The target was a bacterial DUF3598 domain-containing protein.

Target sequence: MSNIREEMPVLVRHEGDWVGTYTLIDTTGKILDSYESHLTCQFPENGSHPYYQINRYKWSDGKQEEYEFPGSYKDNKLWFDTERIQGKAWEADDSIVILWFSYKTNPEMSLYEMIYISPDNNNRARTWHWFKNNHIFQRTLIQEERVR

Starting minibinder sequence: GMTREELFELYKDRMDAVLDTLAVVADKEEVEEARKEFLKILEKIETKEEFEEFLQEVQAYFREQMGGLGYI

Co-folded model of the target and the binder:
Amino acid sequence: MSNIREEMPVLVRHEGDWVGTYTLIDTTGKILDSYESHLTCQFPENGSHPYYQINRYKWSDGKQEEYEFPGSYKDNKLWFDTERIQGKAWEADDSIVILWFSYKTNPEMSLYEMIYISPDNNNRARTWHWFKNNHIFQRTLIQEERVR
Amino acid sequence: GMTREELFELYKDRMDAVLDTLAVVADKEEVEEARKEFLKILEKIETKEEFEEFLQEVQAYFREQMGGLGYI
Repeated sequence: MSNIREEMPVLVRHEGDWVGTYTLIDTTGKILDSYESHLTCQFPENGSHPYYQINRYKWSDGKQEEYEFPGSYKDNKLWFDTERIQGKAWEADDSIVILWFSYKTNPEMSLYEMIYISPDNNNRARTWHWFKNNHIFQRTLIQEERVR
Repeated sequence: GMTREELFELYKDRMDAVLDTLAVVADKEEVEEARKEFLKILEKIETKEEFEEFLQEVQAYFREQMGGLGYI
């Protein structure tokens, strides 16, 4: 039984609740959309998944969405394999987690994310690069603060 | 403040950016038909509030067409 808390200490610092703003931009920097987020990152002691993430989004028109991301640990990486996505995350240095994934329904698309956490564990900055056939077509910029 | 003509150009540019991005991953013919319909609406808009509501509708269309692609 792998212990993700021991094996991925940078990732474990992300445990808790984060509120922030997602801003989607095109390749020239024009804003495509912006919305509020609340993410919960969990490291359950029991159950089938050593990692569990809940993403909640709220748009200015009142629309809300929620997505869940159970994850597993193997070979110094966090892995995702859901109905929608497949992907992996790994620690790049003391403040950086890198995430890659693709969509199962659109395998020509992939995303890379750099996830920064501040030294005091209270702020995150995250950047997604969106690819189709190895060409970037948009970015997502995210700034988050810990609430719990 | 901005004139109606300045608002039109701003929100057309924003609409085009959203739809051009969508056309990378969605059916291009369908996106172009939607662009024509959105432009008809945009040409009739007068107030800043109407322009803001218009952009929200374009963004809602983008979200629907992306399905779950943009929600990670």

All structures and outcomes described here were predicted by a model rather than measured, so real binding may differ.

## Mutant 1: p.Tyr71Phe

The replacement p.Tyr71Phe, in the binder's C-terminal loop, was predicted to be harmless, and the starting design remained the running best. Tyrosine had rested against the target's Tyr57, Trp59 and Tyr67, whereas phenylalanine kept only Tyr67. Neither the hydroxyl group nor the full set of aromatic contacts seemed essential.

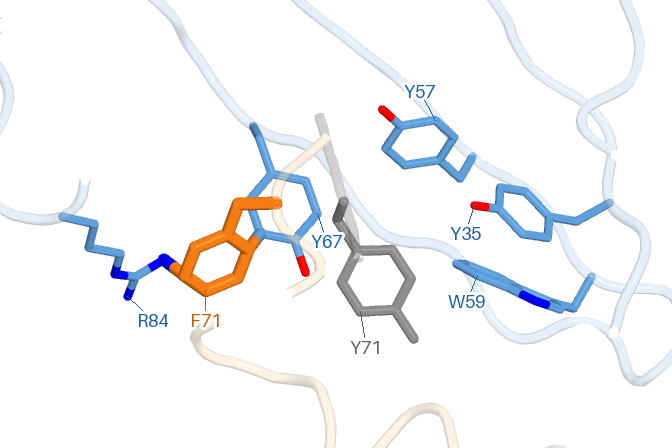
The site of p.Tyr71Phe, with the old side chain in gray, the new one in orange and target residues, including Tyr57, Trp59 and Tyr67, in blue. These views use one predicted model apiece and draw its polar contacts as dashes; a bond that most other predictions lack is treated as absent in the text.

## Mutant 2: p.Gly70Ser

One step back along the loop, p.Gly70Ser left the ranking about where it was and was not kept. Glycine had only grazed the target's Tyr35, Tyr103 and Trp130. Serine's backbone formed a hydrogen bond with target Tyr35, and the backbone of binder Tyr71 gained one with target Tyr57, but these brought no evident advantage.

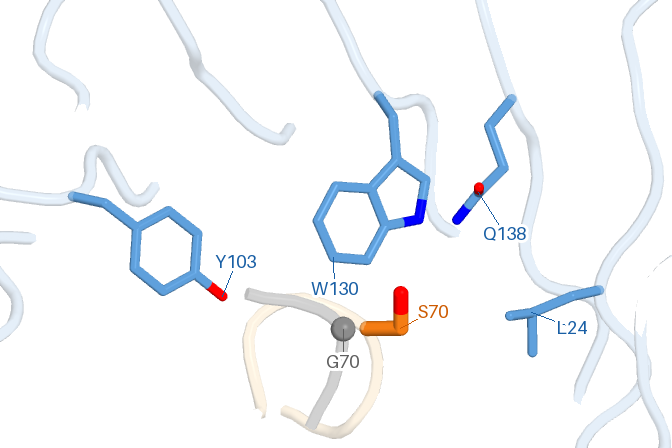
The replacement p.Gly70Ser among target residues Leu24, Tyr103, Trp130 and Gln138.

## Mutant 3: p.Ile72Pro

With p.Ile72Pro at the binder's very end, the design ranked better and became the running best. Isoleucine had touched the target's Phe69, Phe101, Tyr103 and Trp128, while its backbone hydrogen-bonded to target Tyr22, Asn55 and Tyr57. Proline gave up those bonds and settled against target Phe101, Trp128 and Trp130. Its compact ring may have suited these aromatic faces in this version of the binder, although the contacts alone did not explain the gain.

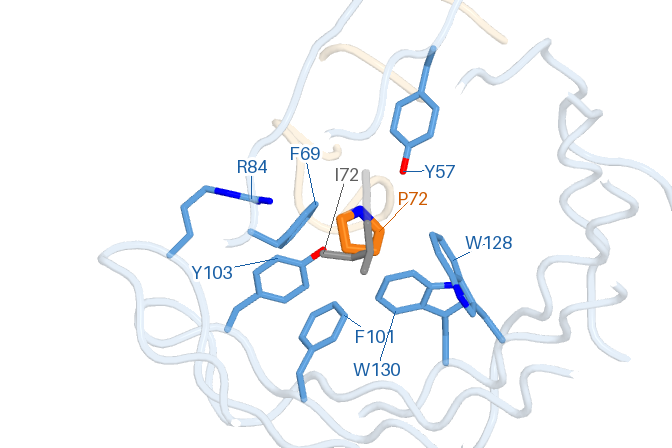
A view of p.Ile72Pro with target residues including Phe69, Phe101, Trp128 and Trp130.

## Mutant 4: p.Gln59Tyr

In the binder's third helix, p.Gln59Tyr was predicted to impair binding severely and was discarded. Glutamine had donated a hydrogen bond to the backbone of target Leu32. Tyrosine lay against the target's Ile31, Leu32 and Asp33 without making that bond. Binder Arg14 and Gly68 also lost their hydrogen bonds to the target, and new packing by binder Met66 and Pro72 did not compensate. This target strand probably called for a flexible donor that could reach its backbone, a difficult job for a rigid ring.

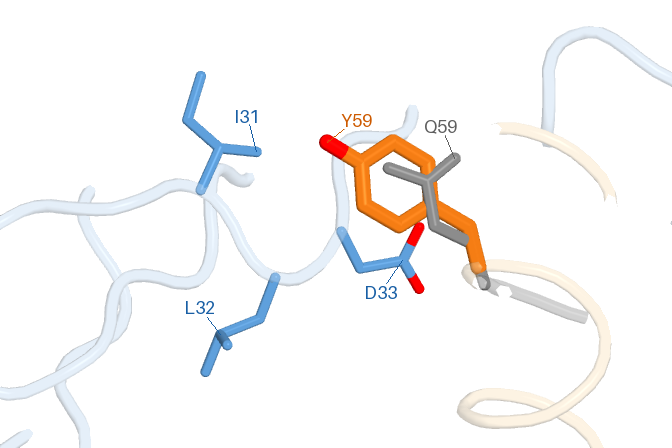
The replacement p.Gln59Tyr beside target Ile31, Leu32 and Asp33.

## Mutant 5: p.Gly70Met

The loop replacement p.Gly70Met made little difference to the ranking, so the running best stood. Methionine reached target Leu24, which glycine had not, and binder Arg63 gained a salt bridge with target Asp33. Meanwhile, the backbone of binder Gly68 lost its hydrogen bond to target Tyr103. There appeared to be room for a long side chain, but no net reward for filling it.

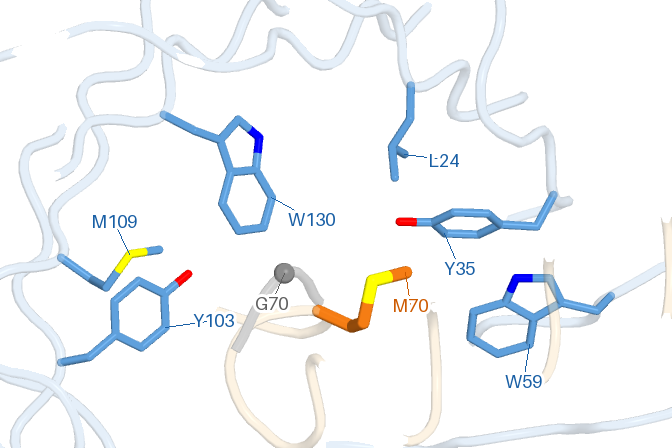
The site of p.Gly70Met, with target residues including Leu24, Tyr35, Tyr103 and Trp130.

## Mutant 6: p.Gly68Lys

Earlier in the same loop, p.Gly68Lys ranked far worse and was dropped. Glycine's backbone had hydrogen-bonded to the target's Arg84 and Tyr103. The mutant could not be placed reliably on the target, so its contacts were unknown. Glycine can adopt backbone angles that strain other residues, and the loop may have needed that freedom. A positive charge near target Arg84 could also have been unwelcome.

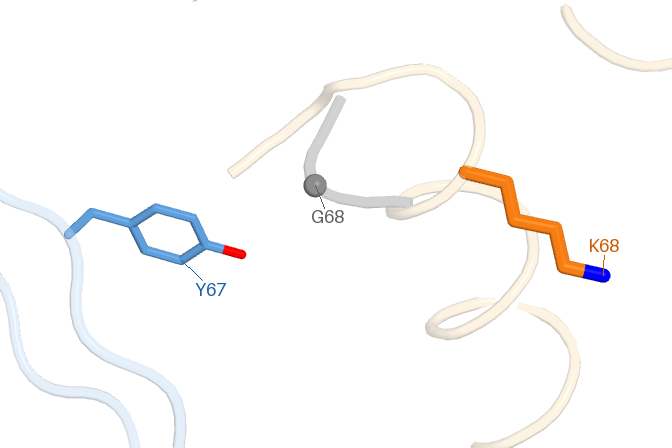
The replacement p.Gly68Lys, laid onto the earlier design's pose, near target Tyr67.

## Mutant 7: p.Arg63Lys

The third-helix replacement p.Arg63Lys was predicted to destabilize the complex greatly and was not carried forward. Arginine had leaned on target Trp59 and formed a salt bridge with target Asp61. Lysine did both too, but also pressed against the target's own Lys63, while binder Gln59 lost its packing with target Asp33. Arginine's flat guanidinium group may have fitted this aromatic and acidic patch better, although such modest contact changes did not account for so large a drop.

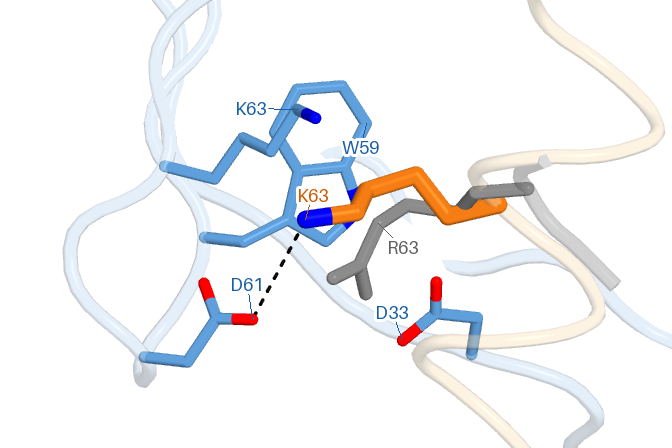
The binder's p.Arg63Lys with the target's Asp33, Trp59, Asp61 and Lys63.

## Mutant 8: p.Phe62Lys

Next door on the third helix, p.Phe62Lys improved the modelled interface and joined Pro72 in the running best. Phenylalanine had merely brushed the target's Leu24 and Gln138, whereas lysine hydrogen-bonded to that glutamine. A flexible side chain with a polar tip plausibly made better use of the spot than a largely idle ring.

Other contacts shifted as well, so the new bond may not have been the whole story. The binder's Tyr71 gained a backbone hydrogen bond to target Arg84 and its Pro72 reached target Leu111, while its Asp13, Arg14 and Gly68 gave up contacts.

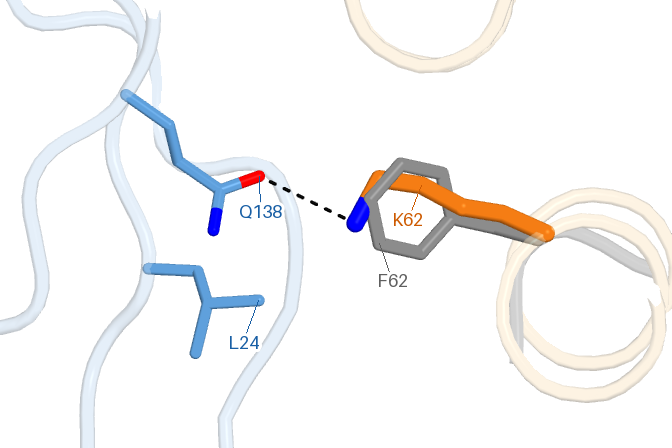
A view of p.Phe62Lys next to target Leu24 and Gln138.

## Mutant 9: p.Glu57Lys

The charge reversal p.Glu57Lys, also in the third helix, was predicted to be helpful and entered the running best alongside Lys62 and Pro72. Neither glutamate nor lysine made a lasting contact with the target. In the binder's loop, the backbone hydrogen bond to target Tyr103 passed from Leu69 to Gly70, and Pro72 lost touch with target Leu111. The contacts offered no clear explanation, and the effect may have been indirect, through the binder's overall charge or the helix itself.

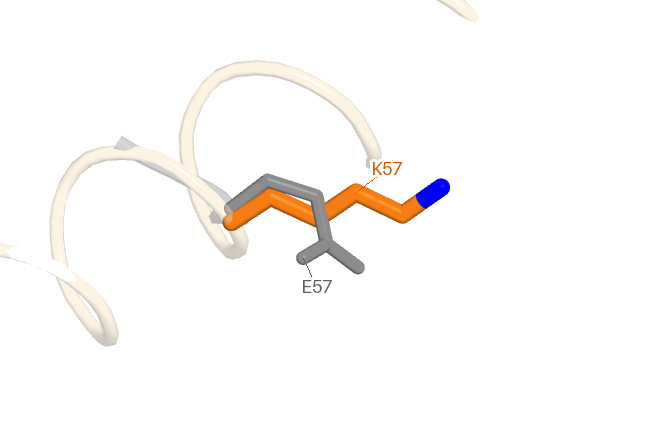
The replacement p.Glu57Lys, with no target residue near enough to be drawn.

## Mutant 10: p.Gly70Met

Tried on the updated running best, the loop replacement p.Gly70Met again ranked about the same and was left out. This time methionine only skimmed its target neighbours, including Leu24, and the backbone hydrogen bond to target Tyr103 moved back to binder Leu69. The loop seemed able to supply that bond from either position.

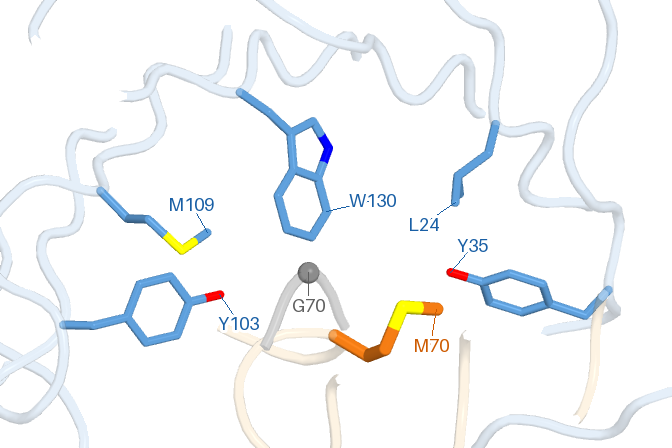
The replacement p.Gly70Met among target Leu24, Tyr35, Tyr103, Met109 and Trp130.

## Mutant 11: p.Pro72Ile

Restoring the original terminal residue with p.Pro72Ile was predicted to be neutral, and proline stayed. By now, proline's backbone hydrogen-bonded to the target's Asn55 and Tyr57. Isoleucine kept the latter bond and the packing with target Phe101 and Trp128, and traded target Trp130 for Phe69 and Ile85. Proline's earlier advantage thus appeared to depend on the rest of the binder, with either nonpolar residue able to occupy this aromatic pocket.

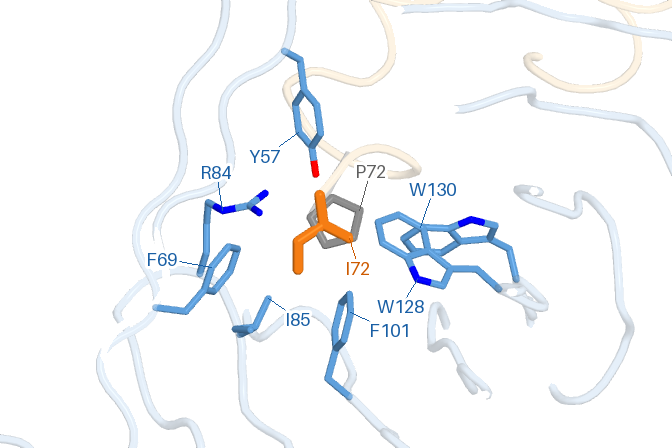
The site of p.Pro72Ile, with target residues including Phe69, Ile85, Phe101 and Trp128.

## Mutant 12: p.Val18Lys

With p.Val18Lys in the binder's first helix, the modelled interface deteriorated sharply, and valine was retained. Valine had sat against target Leu32. Lysine still touched that leucine and even hydrogen-bonded to its backbone, but binder Gln59 lost its own bond there, and binder Thr21 came away from target Phe137 and Gln138. A long, charged side chain was probably a poor substitute for a compact hydrophobic one, even with a hydrogen bond to offer.

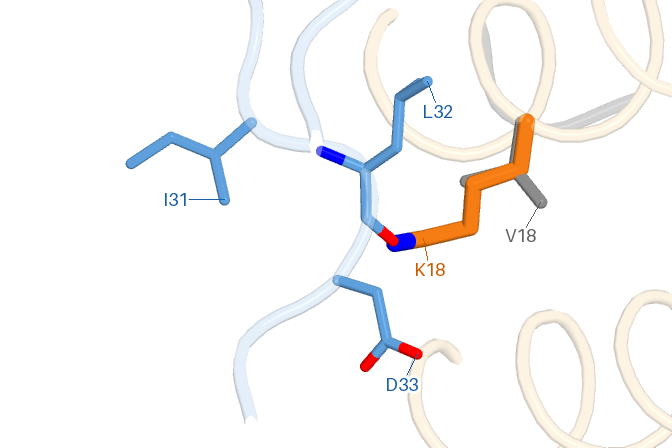
A view of p.Val18Lys beside target Ile31, Leu32 and Asp33.

## Mutant 13: p.Gln59Arg

Back in the third helix, p.Gln59Arg ranked level with the running best and was not adopted. Arginine preserved glutamine's hydrogen bond to the backbone of target Leu32, added one to the backbone of target Ile31 and still lay against target Asp33. Set beside the tyrosine result, this supported the idea that reaching the strand's backbone mattered more than side-chain size.

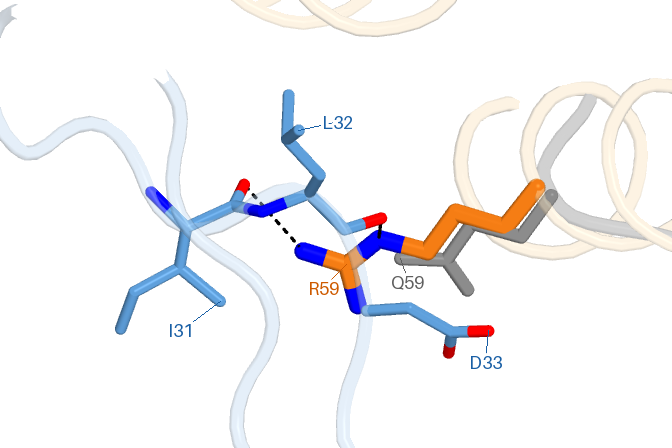
The replacement p.Gln59Arg with target Ile31, Leu32 and Asp33.

## Mutant 14: p.Arg63Asn

On the same helix, p.Arg63Asn was predicted to be harmful, leaving the running best unchanged. The short, neutral asparagine hydrogen-bonded to target Asp33, but lacked arginine's salt bridge with target Asp61 and its packing against target Trp59 and Lys63. Those losses may have contributed. Still, lysine had kept the bridge and suffered a larger drop in an earlier design, so charge alone could not explain the preference for arginine.

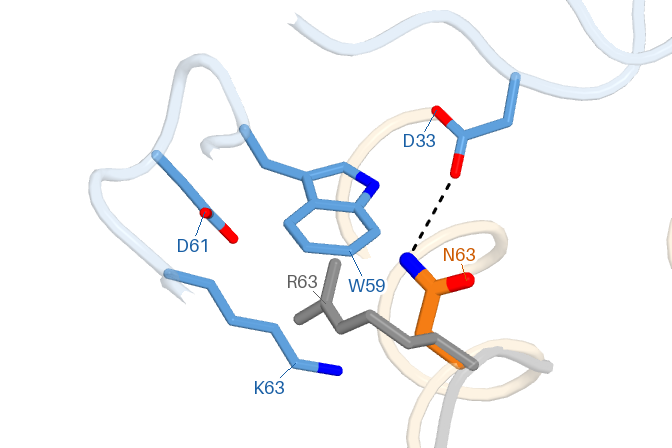
The binder's p.Arg63Asn near the target's Asp33, Trp59, Asp61 and Lys63.

## Mutant 15: p.Val18Ala

The first-helix mutant p.Val18Ala ranked far worse and was set aside. Alanine scarcely reached target Leu32, against which valine had nestled. Together with the lysine result, this suggested that the position needed both nonpolar character and enough bulk to meet the leucine.

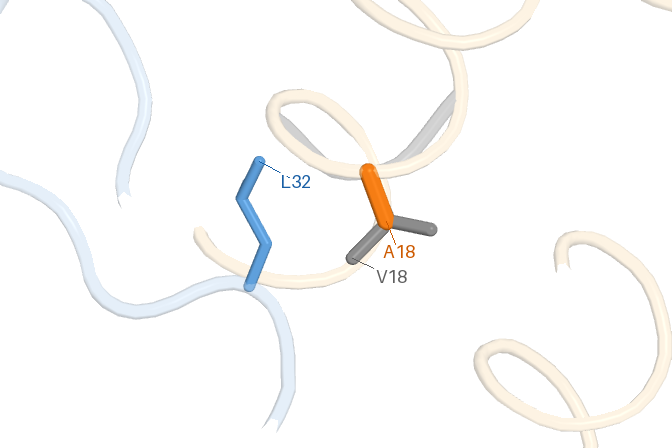
The site of p.Val18Ala, with target Leu32.

## Mutant 16: p.Thr21Tyr

A turn further along the first helix, p.Thr21Tyr was predicted to be very harmful and was not kept. Threonine had fitted among the target's Leu32, Phe137 and Gln138. The model found no trustworthy arrangement for the mutant complex, leaving no new contacts to compare. One plausible reading was that tyrosine's ring was too large for the space.

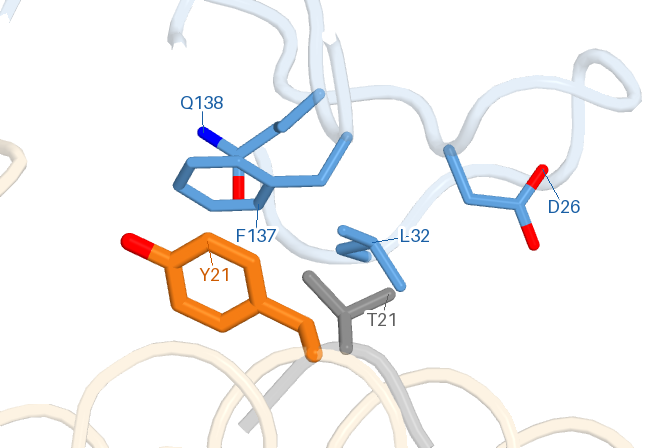
The replacement p.Thr21Tyr among target Asp26, Leu32, Phe137 and Gln138.

## Mutant 17: p.Arg63Pro

In the third helix, p.Arg63Pro was predicted to destabilize the complex severely, so arginine stayed. The mutant's position on the target was too uncertain to interpret. Proline could not have reproduced arginine's salt bridge with target Asp61 and, lacking a backbone amide hydrogen, may also have distorted the helix leading into the terminal loop.

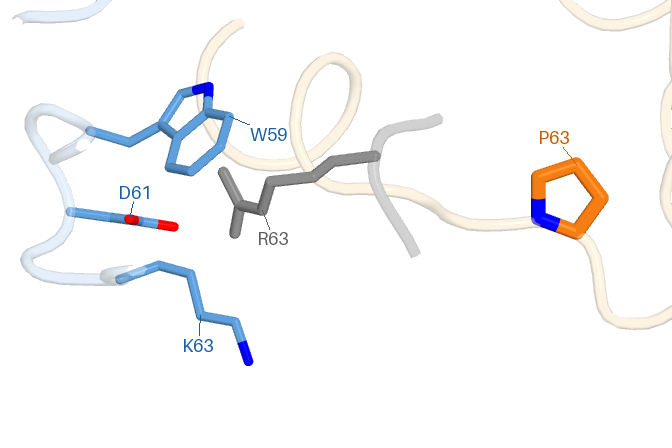
The binder's p.Arg63Pro, laid onto the earlier design's pose, with target Trp59, Asp61 and Lys63.

## Mutant 18: p.Val25Ala

The first-helix replacement p.Val25Ala was predicted to be harmless but did not displace the running best. Valine had touched target Phe137, whereas alanine met target Met109. Among other shifts, binder Thr21 lost contact with target Phe137 and Gln138, and binder Arg63 gained a salt bridge with target Asp33. Bulk seemed much less important here than at binder position 18.

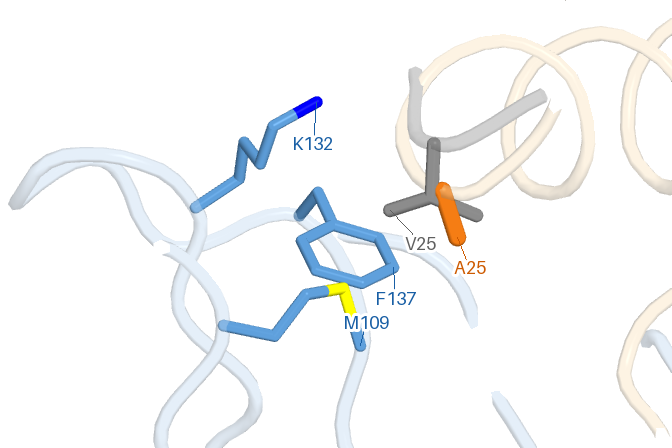
A view of p.Val25Ala with target Met109, Lys132 and Phe137.

## The resulting design

The overall best design combined p.Ile72Pro, p.Phe62Lys and p.Glu57Lys. It ranked far better than the start, and its interface was predicted with confidence.

Final sequence: GMTREELFELYKDRMDAVLDTLAVVADKEEVEEARKEFLKILEKIETKEEFEEFLQKVQAYKREQMGGLGYP

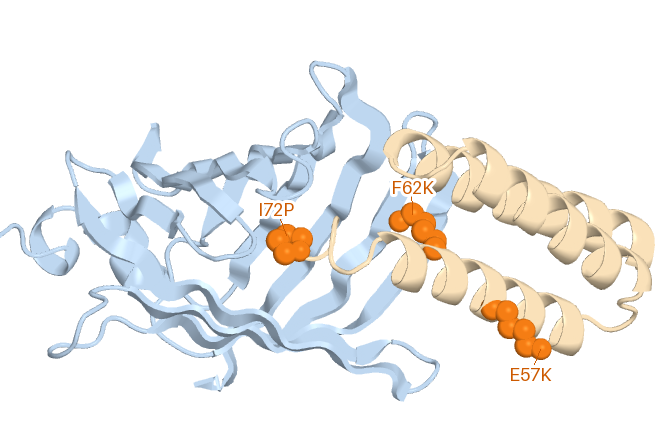
The whole final complex, with the target in pale blue, the binder in pale orange and the side chains that differ from the start as orange spheres.

## What this target wanted from a binder

The predictions favored a binder that engaged the target with two helices and a terminal loop. On the first helix, they favored a medium-sized hydrophobic residue, Val18, against target Leu32, and the small Thr21 beside target Phe137 and Gln138. Binder position 25 accepted valine or alanine.

On the third helix, they favored a flexible hydrogen-bond donor at position 59, glutamine or arginine, for the backbone of target Leu32. Lysine was preferred at 62, where it reached target Gln138, and at 57, where it had no steady partner. At binder position 63, facing target Trp59 and Asp61, arginine outranked every alternative tried.

In the loop, they favored glycine at 68 and accepted either tyrosine or phenylalanine at 71. Proline or isoleucine at 72 fitted against target Phe101 and Trp128, while binder position 70 tolerated serine or methionine without benefit.

The changes to avoid in the binder, by these predictions, were shrinking or charging Val18, putting tyrosine at 21 or 59, putting lysine at 68, and giving up Arg63, even for another positive residue.